The binder covers a surface made mostly of loops on its target, a bacterial IS200/IS605 family transposase. The binder is a nanobody, whose binding loops are CDR1, CDR2 and CDR3.

Target sequence: MREPYTQLYVHLVWATWDRLPLITPKLEPRIYAAIAEKCREHKCLPIAIGGTEDHTHLLTRFHTTTAIATLVKEVKGSSSHLVTHAIMPGAFFKWQGAYGAFTIRKSEVPTVKAYIENQKQHHAENRLFPELEEVFVQDEE

Starting nanobody: DVQLQASGGGSVQAGGSLRLSCVASQNLSIYLPVGWYRQVPGSQRERVALIWDEYTYYAGSVEGRFTISRDNAKNSIYLQMNNLKPEDSAVYYCRAYVKGGYWGQGTQVTVSS

In silico complex, binder last:
Amino acid sequence: MREPYTQLYVHLVWATWDRLPLITPKLEPRIYAAIAEKCREHKCLPIAIGGTEDHTHLLTRFHTTTAIATLVKEVKGSSSHLVTHAIMPGAFFKWQGAYGAFTIRKSEVPTVKAYIENQKQHHAENRLFPELEEVFVQDEE
Amino acid sequence: DVQLQASGGGSVQAGGSLRLSCVASQNLSIYLPVGWYRQVPGSQRERVALIWDEYTYYAGSVEGRFTISRDNAKNSIYLQMNNLKPEDSAVYYCRAYVKGGYWGQGTQVTVSS
Repeated sequence: MREPYTQLYVHLVWATWDRLPLITPKLEPRIYAAIAEKCREHKCLPIAIGGTEDHTHLLTRFHTTTAIATLVKEVKGSSSHLVTHAIMPGAFFKWQGAYGAFTIRKSEVPTVKAYIENQKQHHAENRLFPELEEVFVQDEE
Repeated sequence: DVQLQASGGGSVQAGGSLRLSCVASQNLSIYLPVGWYRQVPGSQRERVALIWDEYTYYAGSVEGRFTISRDNAKNSIYLQMNNLKPEDSAVYYCRAYVKGGYWGQGTQVTVSS
């Protein structure tokens, strides 16, 4: 058998352009469905998708042949295209170019999944995992 | 090229009200976010209200006191500001998100104790 044994989990987080509240209740389920479908097309297993009106979290298991940057580009592109060309033709919907990516141990997957699935409550109550909310690196040497 | 003209600023006592207006030079689709921002000298601009599609959004510091609305027939966006506080003093700007957004000229709001 040529398939390796892997336990590769990545938490991805990215925001809307200018952190505009573009992920409305009308759009959210369609956006999340598009992200999940794109993950599967790239042999990744989406475990949890969540967020607020201005950002999205994705916890996914990665296939060894899939680059993180490629998946992020594809989920951003597919979801924004869905909004601007199908749901609300001509609408202003745009993702910020940056994203955060964090490796997750298998034993932590249930905790991170729960965090992602309850994002709106966590943000409302200020109960956050700060490292999982970072969308770019600050170069402090 | 979309031009925005903000007006309605002025001086009021704390607890007072003002209504800001912003007129666009052409029609703004409900599919374009439009909003009000404010800036105190030496600080970054702060988004205080936004309307997009059927949804409105407010900064926590103004929620319950400020109301954004739009009148598409007049190409206008409004900000009703009630129960004003000294910390609401700022230059207020309107913005429409067309090709990355356009800023209107600001209007000064000054709230005295």

Residues are numbered sequentially along each chain, not by an antibody scheme. All structures and outcomes here are computed predictions, unverified by experiment. Each variant is made from, and compared with, the best design so far, called the baseline.

## Variant 1

The binder's Tyr57 rests on target Pro21 and hydrogen-bonds to its backbone. Its Tyr97, in CDR3, touches target Trp17, Leu20 and Phe92 and hydrogen-bonds to Asp18. Would p.Tyr57Ile/p.Tyr97His hurt predicted binding?

Yes, it is predicted to hurt badly. No reliable bound structure emerges, so the contacts cannot explain the loss, and neither mutation can be singled out.

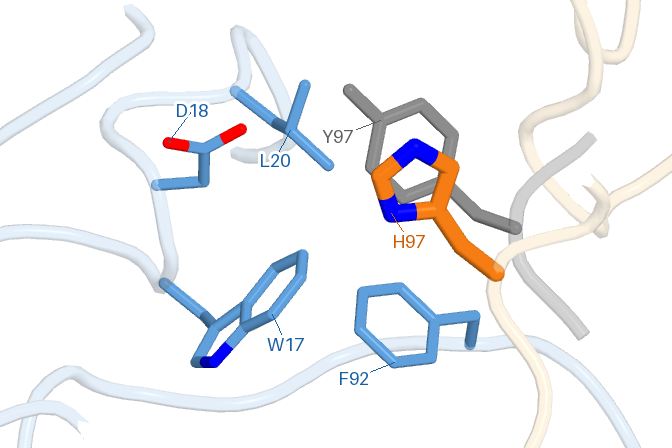
The p.Tyr97His site, with the old side chain gray, the new one orange, and target Trp17, Asp18, Leu20 and Phe92 blue. In every panel, a dashed line is a polar contact in that particular model; only those that persist from model to model count as bonds in the text.

## Variant 2

In CDR2, Leu50 lies against target Leu20 and Pro21, sharing the latter with binder Tyr57. Does p.Leu50Tyr/p.Tyr57Phe strengthen the modelled hold?

No, predicted binding gets much weaker. The binder cannot be placed with confidence. Tyrosine may be too bulky at position 50, though the pairing leaves that unproven.

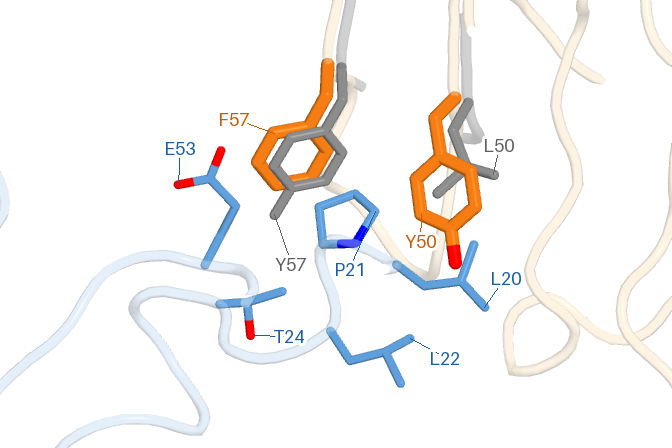
The p.Leu50Tyr/p.Tyr57Phe sites beside target Leu20, Pro21 and Glu53.

## Variant 3

Binder Tyr97 combines ring contacts with a hydrogen bond to target Asp18. How does p.Tyr97Gln compare with the baseline in predicted affinity?

It falls short. Glutamine still reaches target Leu20 and Phe92 but loses Trp17 and Asp18, and the binder's framework residue Arg47 loses its hydrogen bond to the backbone of target Arg19. These losses may matter in this particular design.

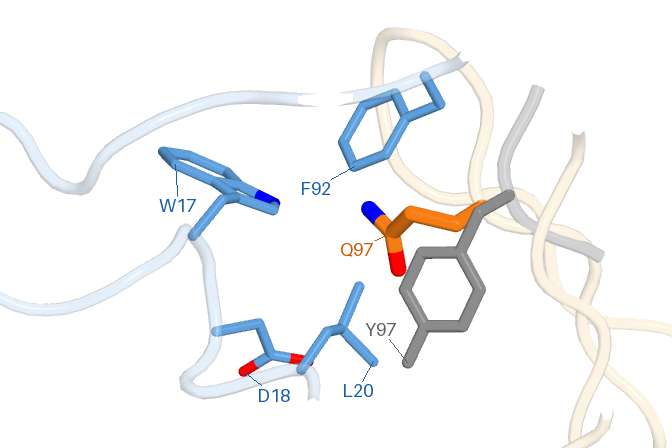
The p.Tyr97Gln site among target Trp17, Asp18, Leu20 and Phe92.

## Variant 4

With p.Tyr57Lys, a flexible, positive side chain replaces the binder's ring on target Pro21. Is this variant predicted to bind more tightly or more loosely?

Neither; computed affinity roughly matches the baseline. Lysine still touches Pro21 and trades the hydrogen bond for a salt bridge with target Glu53. Contacts shift elsewhere too, with binder Tyr31 losing its backbone bond to target Phe92. Gains and losses may cancel, and the starting design remains the baseline.

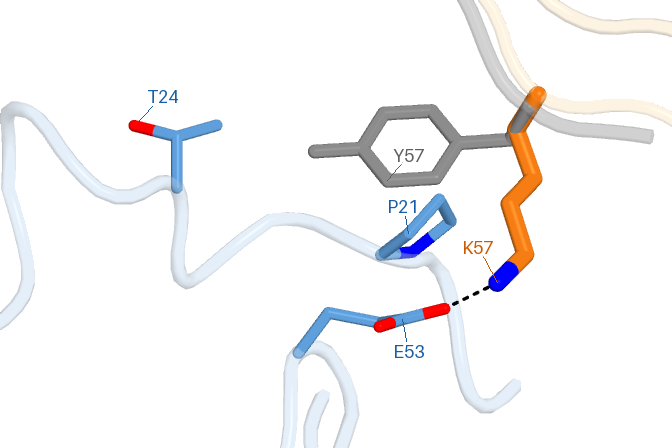
The p.Tyr57Lys site near target Pro21, Thr24 and Glu53.

## Variant 5

Tyr55 in CDR2 lies along target Thr24, Pro25 and Lys26, hydrogen-bonding to the Lys26 backbone. Is p.Tyr55Pro a gain, a loss or a wash?

A large predicted loss, with no dependable model of the complex. Proline removes the broad ring and restricts the backbone, and either effect could unsettle CDR2.

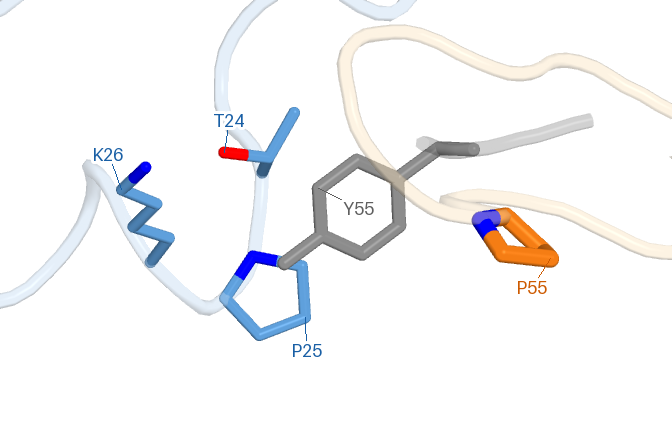
The p.Tyr55Pro site alongside target Thr24, Pro25 and Lys26.

## Variant 6

Binder Tyr57 sits on and bonds to target Pro21, while Val98 in CDR3 has no lasting target contact. Would you keep p.Tyr57Phe/p.Val98Phe or drop it?

Keep it; predicted binding improves, and both mutations enter the baseline. Phe57 gives up the hydrogen bond but touches target Pro21 and Glu53. Phe98 finds no steady partner, and binder Trp52 loses target Thr24 and Leu27. The contacts do not clearly explain the gain, and neither mutation earns sole credit. Still, tolerance of Phe57 points toward Tyr50 as the trouble in variant 2.

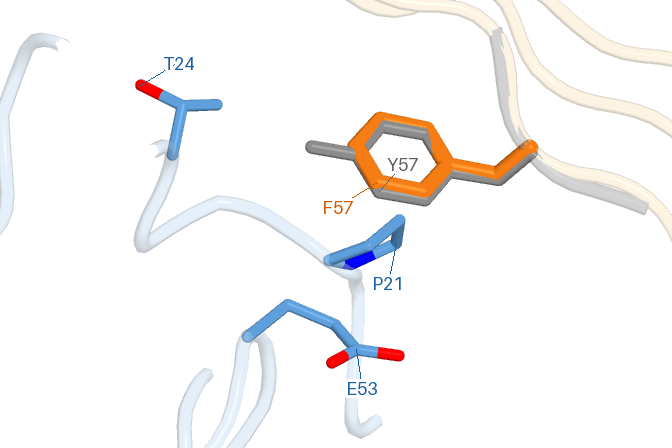
The p.Tyr57Phe site near target Pro21, Thr24 and Glu53.

## Variant 7

In the new baseline, binder Tyr97 touches target Leu20 and Phe92 and bonds to Asp18. Would p.Tyr97Gln hurt modelled binding here?

Yes, it is predicted to hurt. Glutamine retains both nonpolar contacts but not the Asp18 bond, a possible source of the cost in this setting.

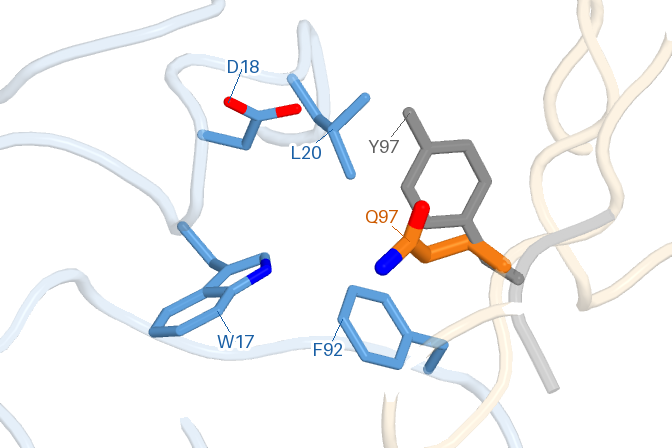
The p.Tyr97Gln site with target Trp17, Asp18, Leu20 and Phe92.

## Variant 8

Trp52 in CDR2 now contacts target Leu22, Met88 and Phe92 and hydrogen-bonds to the Leu22 backbone. Does p.Trp52Tyr strengthen the predicted hold?

Yes, it should strengthen binding, and Tyr52 joins the baseline. Tyrosine nestles against target Leu22, Thr24 and Met88 and bonds to the Phe92 backbone. The smaller ring may fit better between these two target loops.

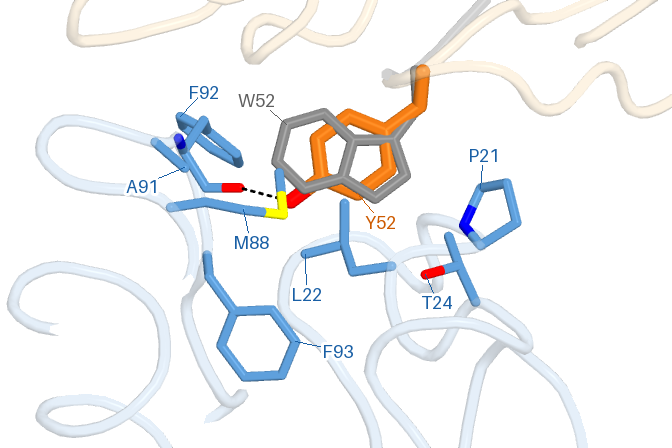
The p.Trp52Tyr site amid target Leu22, Thr24, Met88 and Phe92.

## Variant 9

Binder Tyr52 spans target Leu22 and Met88, while binder Tyr55 covers Thr24 through Lys26. How does p.Tyr52Ile/p.Tyr55Asp compare with the baseline in computed affinity?

It falls far short, and the binder's placement becomes uncertain. Losing both rings probably strips away much of CDR2's packing surface, although their separate contributions are unknown.

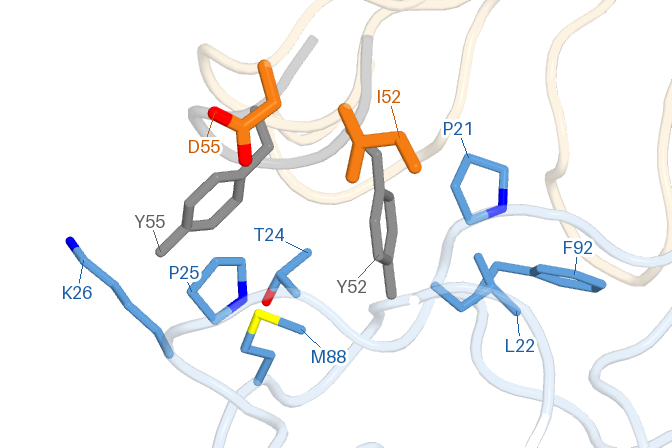
The p.Tyr52Ile/p.Tyr55Asp sites with target Leu22, Thr24, Pro25, Lys26 and Met88.

## Variant 10

Asp53 in CDR2 forms a salt bridge with target Lys26 and touches Met88. Is p.Asp53Pro expected to bind more tightly or more loosely?

Much more loosely, by prediction. Proline keeps Met88 but cannot form the bridge. Binder Tyr55 also loses Lys26, and Phe57 loses target Glu53, despite new bonds between binder Arg47 and target Asp18. The missing charge and a stiffer loop may both contribute.

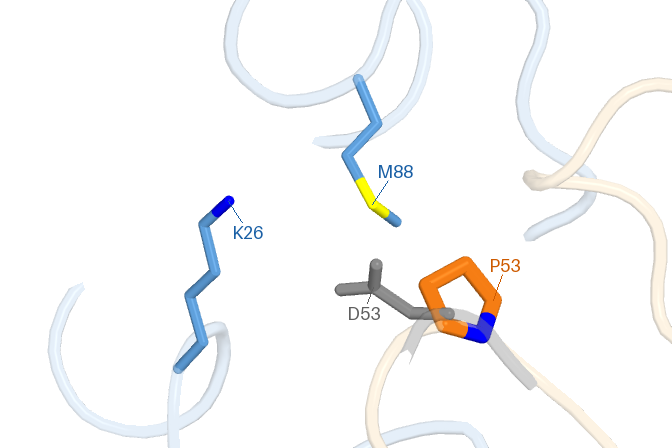
The p.Asp53Pro site beside target Lys26 and Met88.

## Variant 11

Binder Tyr52 bonds to the backbone of target Phe92, and binder Asp53 pairs with target Lys26. Is p.Tyr52Phe/p.Asp53Asn a gain, a loss or a wash?

A predicted loss. Both replacements preserve the packing, but the hydrogen bond and salt bridge disappear. At least one of those polar links probably matters.

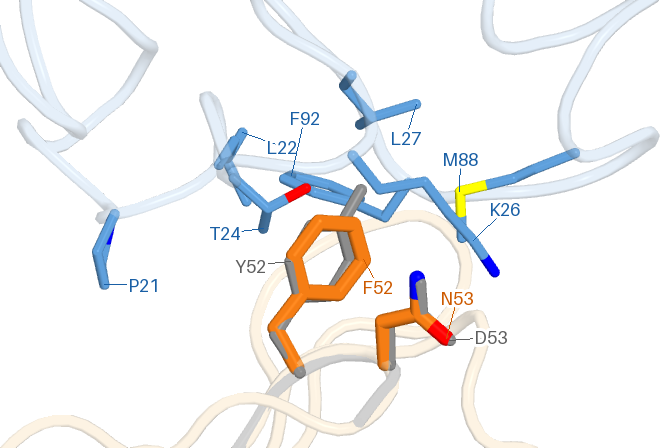
The p.Tyr52Phe/p.Asp53Asn sites with target Leu22, Lys26, Met88 and Phe92.

## Variant 12

Target Phe92 takes a backbone hydrogen bond from binder Tyr52 and is only grazed by binder Phe98. Would you keep p.Tyr52Phe/p.Phe98Leu or drop it?

Either way; predicted binding hardly shifts, and the baseline stays as it is. Phe52 keeps the packing without the bond, and Leu98 makes no consistent contact. Unless the mutations offset each other, the hydroxyl is dispensable, which suggests that the lost salt bridge explains variant 11.

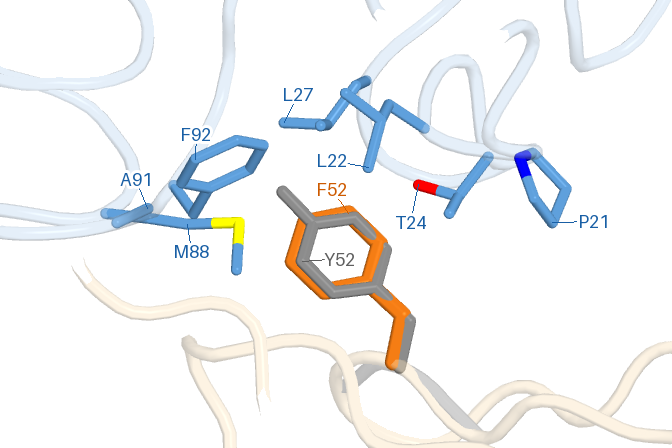
The p.Tyr52Phe site among target Leu22, Thr24, Met88 and Phe92.

## Variant 13

With Tyr52 in place, binder Tyr97 touches target Trp17, Leu20 and Phe92 and bonds to Asp18. Would p.Tyr97Gln hurt predicted binding in this baseline?

No, it likely has no real effect, and it is not carried forward. Glutamine retains only Leu20, and binder Arg95 loses its salt bridge to Asp18. The contacts do not explain this tolerance, but a mutation's cost appears to depend on the surrounding design.

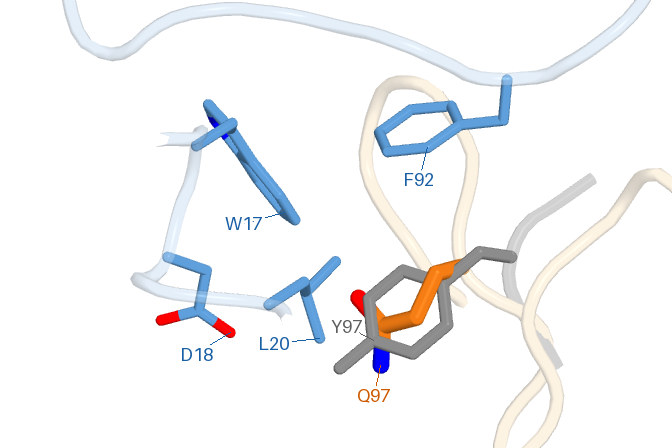
The p.Tyr97Gln site facing target Trp17, Asp18, Leu20 and Phe92.

## Variant 14

Pro33 in CDR1 leans on target Phe92. Does p.Pro33His strengthen the modelled hold?

No, predicted binding weakens sharply. Histidine meets target Leu20 instead. Binder Leu32 picks up target Ala91, but neighbouring Tyr31 loses Met88, Ala91 and its backbone bond to Phe92. Proline probably shapes CDR1 so that Tyr31 can engage.

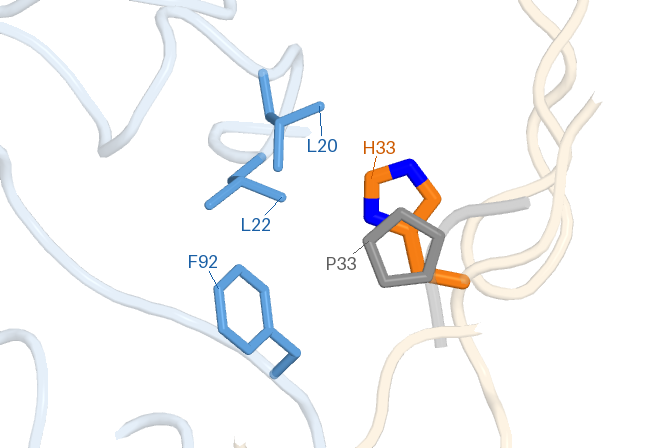
The p.Pro33His site near target Leu20, Leu22 and Phe92.

## Variant 15

Binder Pro33 and Tyr97 both touch target Phe92, and Tyr97 also reaches Trp17, Asp18 and Leu20. How does p.Pro33Met/p.Tyr97Trp compare with the baseline in predicted affinity?

It falls far below it. Met33 contacts target Leu20 and Leu22, while Trp97 keeps only Leu20 and Phe92. Binder Tyr31 loses the same contacts as in variant 14, consistent with a shaping role for proline, though tryptophan may add to the damage.

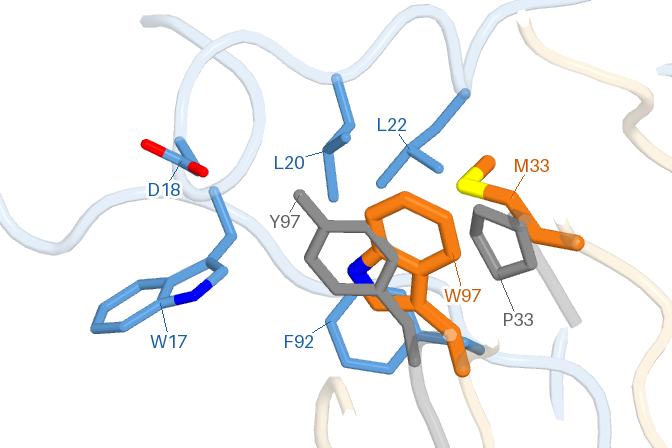
The p.Pro33Met/p.Tyr97Trp sites with target Trp17, Asp18, Leu20, Leu22 and Phe92.

## Variant 16

Binder Tyr31 rests on target Met88 and Ala91 and bonds backbone to backbone with Phe92. Binder Phe57 touches target Pro21 and Glu53. Is p.Tyr31Glu/p.Phe57Leu predicted to bind more tightly or more loosely?

Far more loosely, with no trustworthy bound arrangement in the prediction. A charge beside nonpolar Met88 and Ala91 may be unfavorable, but its effect cannot be separated from that of Leu57.

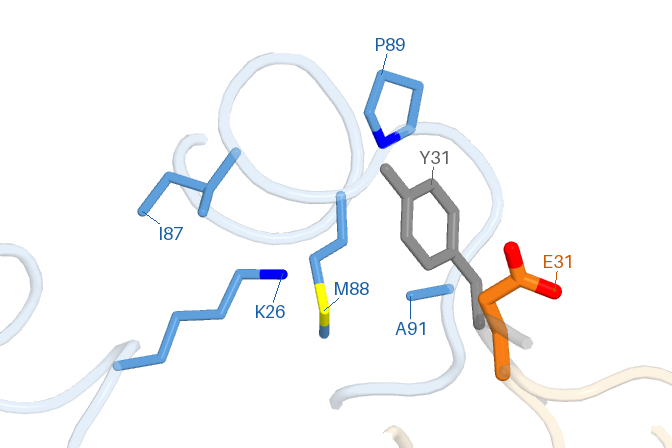
The p.Tyr31Glu site near target Ile87, Met88, Pro89 and Ala91.

## What this target wants

The best design overall is variant 8, which carries p.Trp52Tyr/p.Tyr57Phe/p.Val98Phe. Its interface is modelled with confidence, and it is predicted to bind far better than the starting nanobody.

Final sequence: DVQLQASGGGSVQAGGSLRLSCVASQNLSIYLPVGWYRQVPGSQRERVALIYDEYTFYAGSVEGRFTISRDNAKNSIYLQMNNLKPEDSAVYYCRAYFKGGYWGQGTQVTVSS

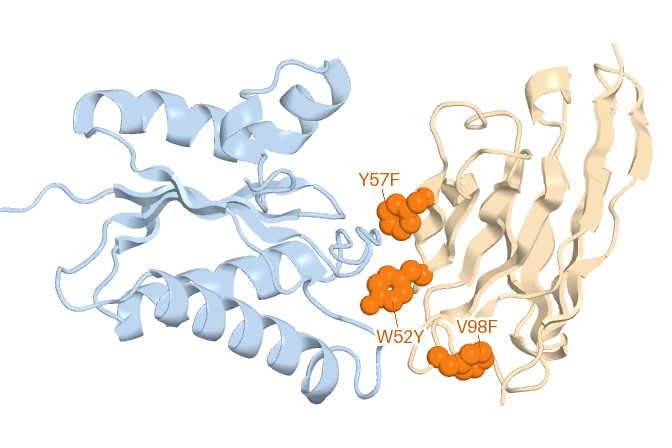
The whole final complex, with the target pale blue, the binder pale orange and the side chains changed by p.Trp52Tyr/p.Tyr57Phe/p.Val98Phe as orange spheres.

The predictions favor an aromatic CDR2 with an acidic anchor: a single six-membered ring at 52 against target Leu22, Thr24 and Met88, tyrosine at 55 along target Thr24 through Lys26, and aspartate at 53 paired with Lys26. Phenylalanine suits position 57 over target Pro21, although its gain comes together with Phe98, and lysine is tolerated there.

In CDR1, they favor Pro33 on target Phe92 and Tyr31 on target Met88 and Ala91. In CDR3, Arg95 and Tyr97 engage target Asp18, and tyrosine is the safer choice at 97 because glutamine at best matches it.

The predictions argue against proline at binder positions 53 and 55, larger residues at 33, and removing the charge at 53. On the less certain evidence of paired mutations, they also discourage extra bulk at 50 and losing the rings at 31 or 52.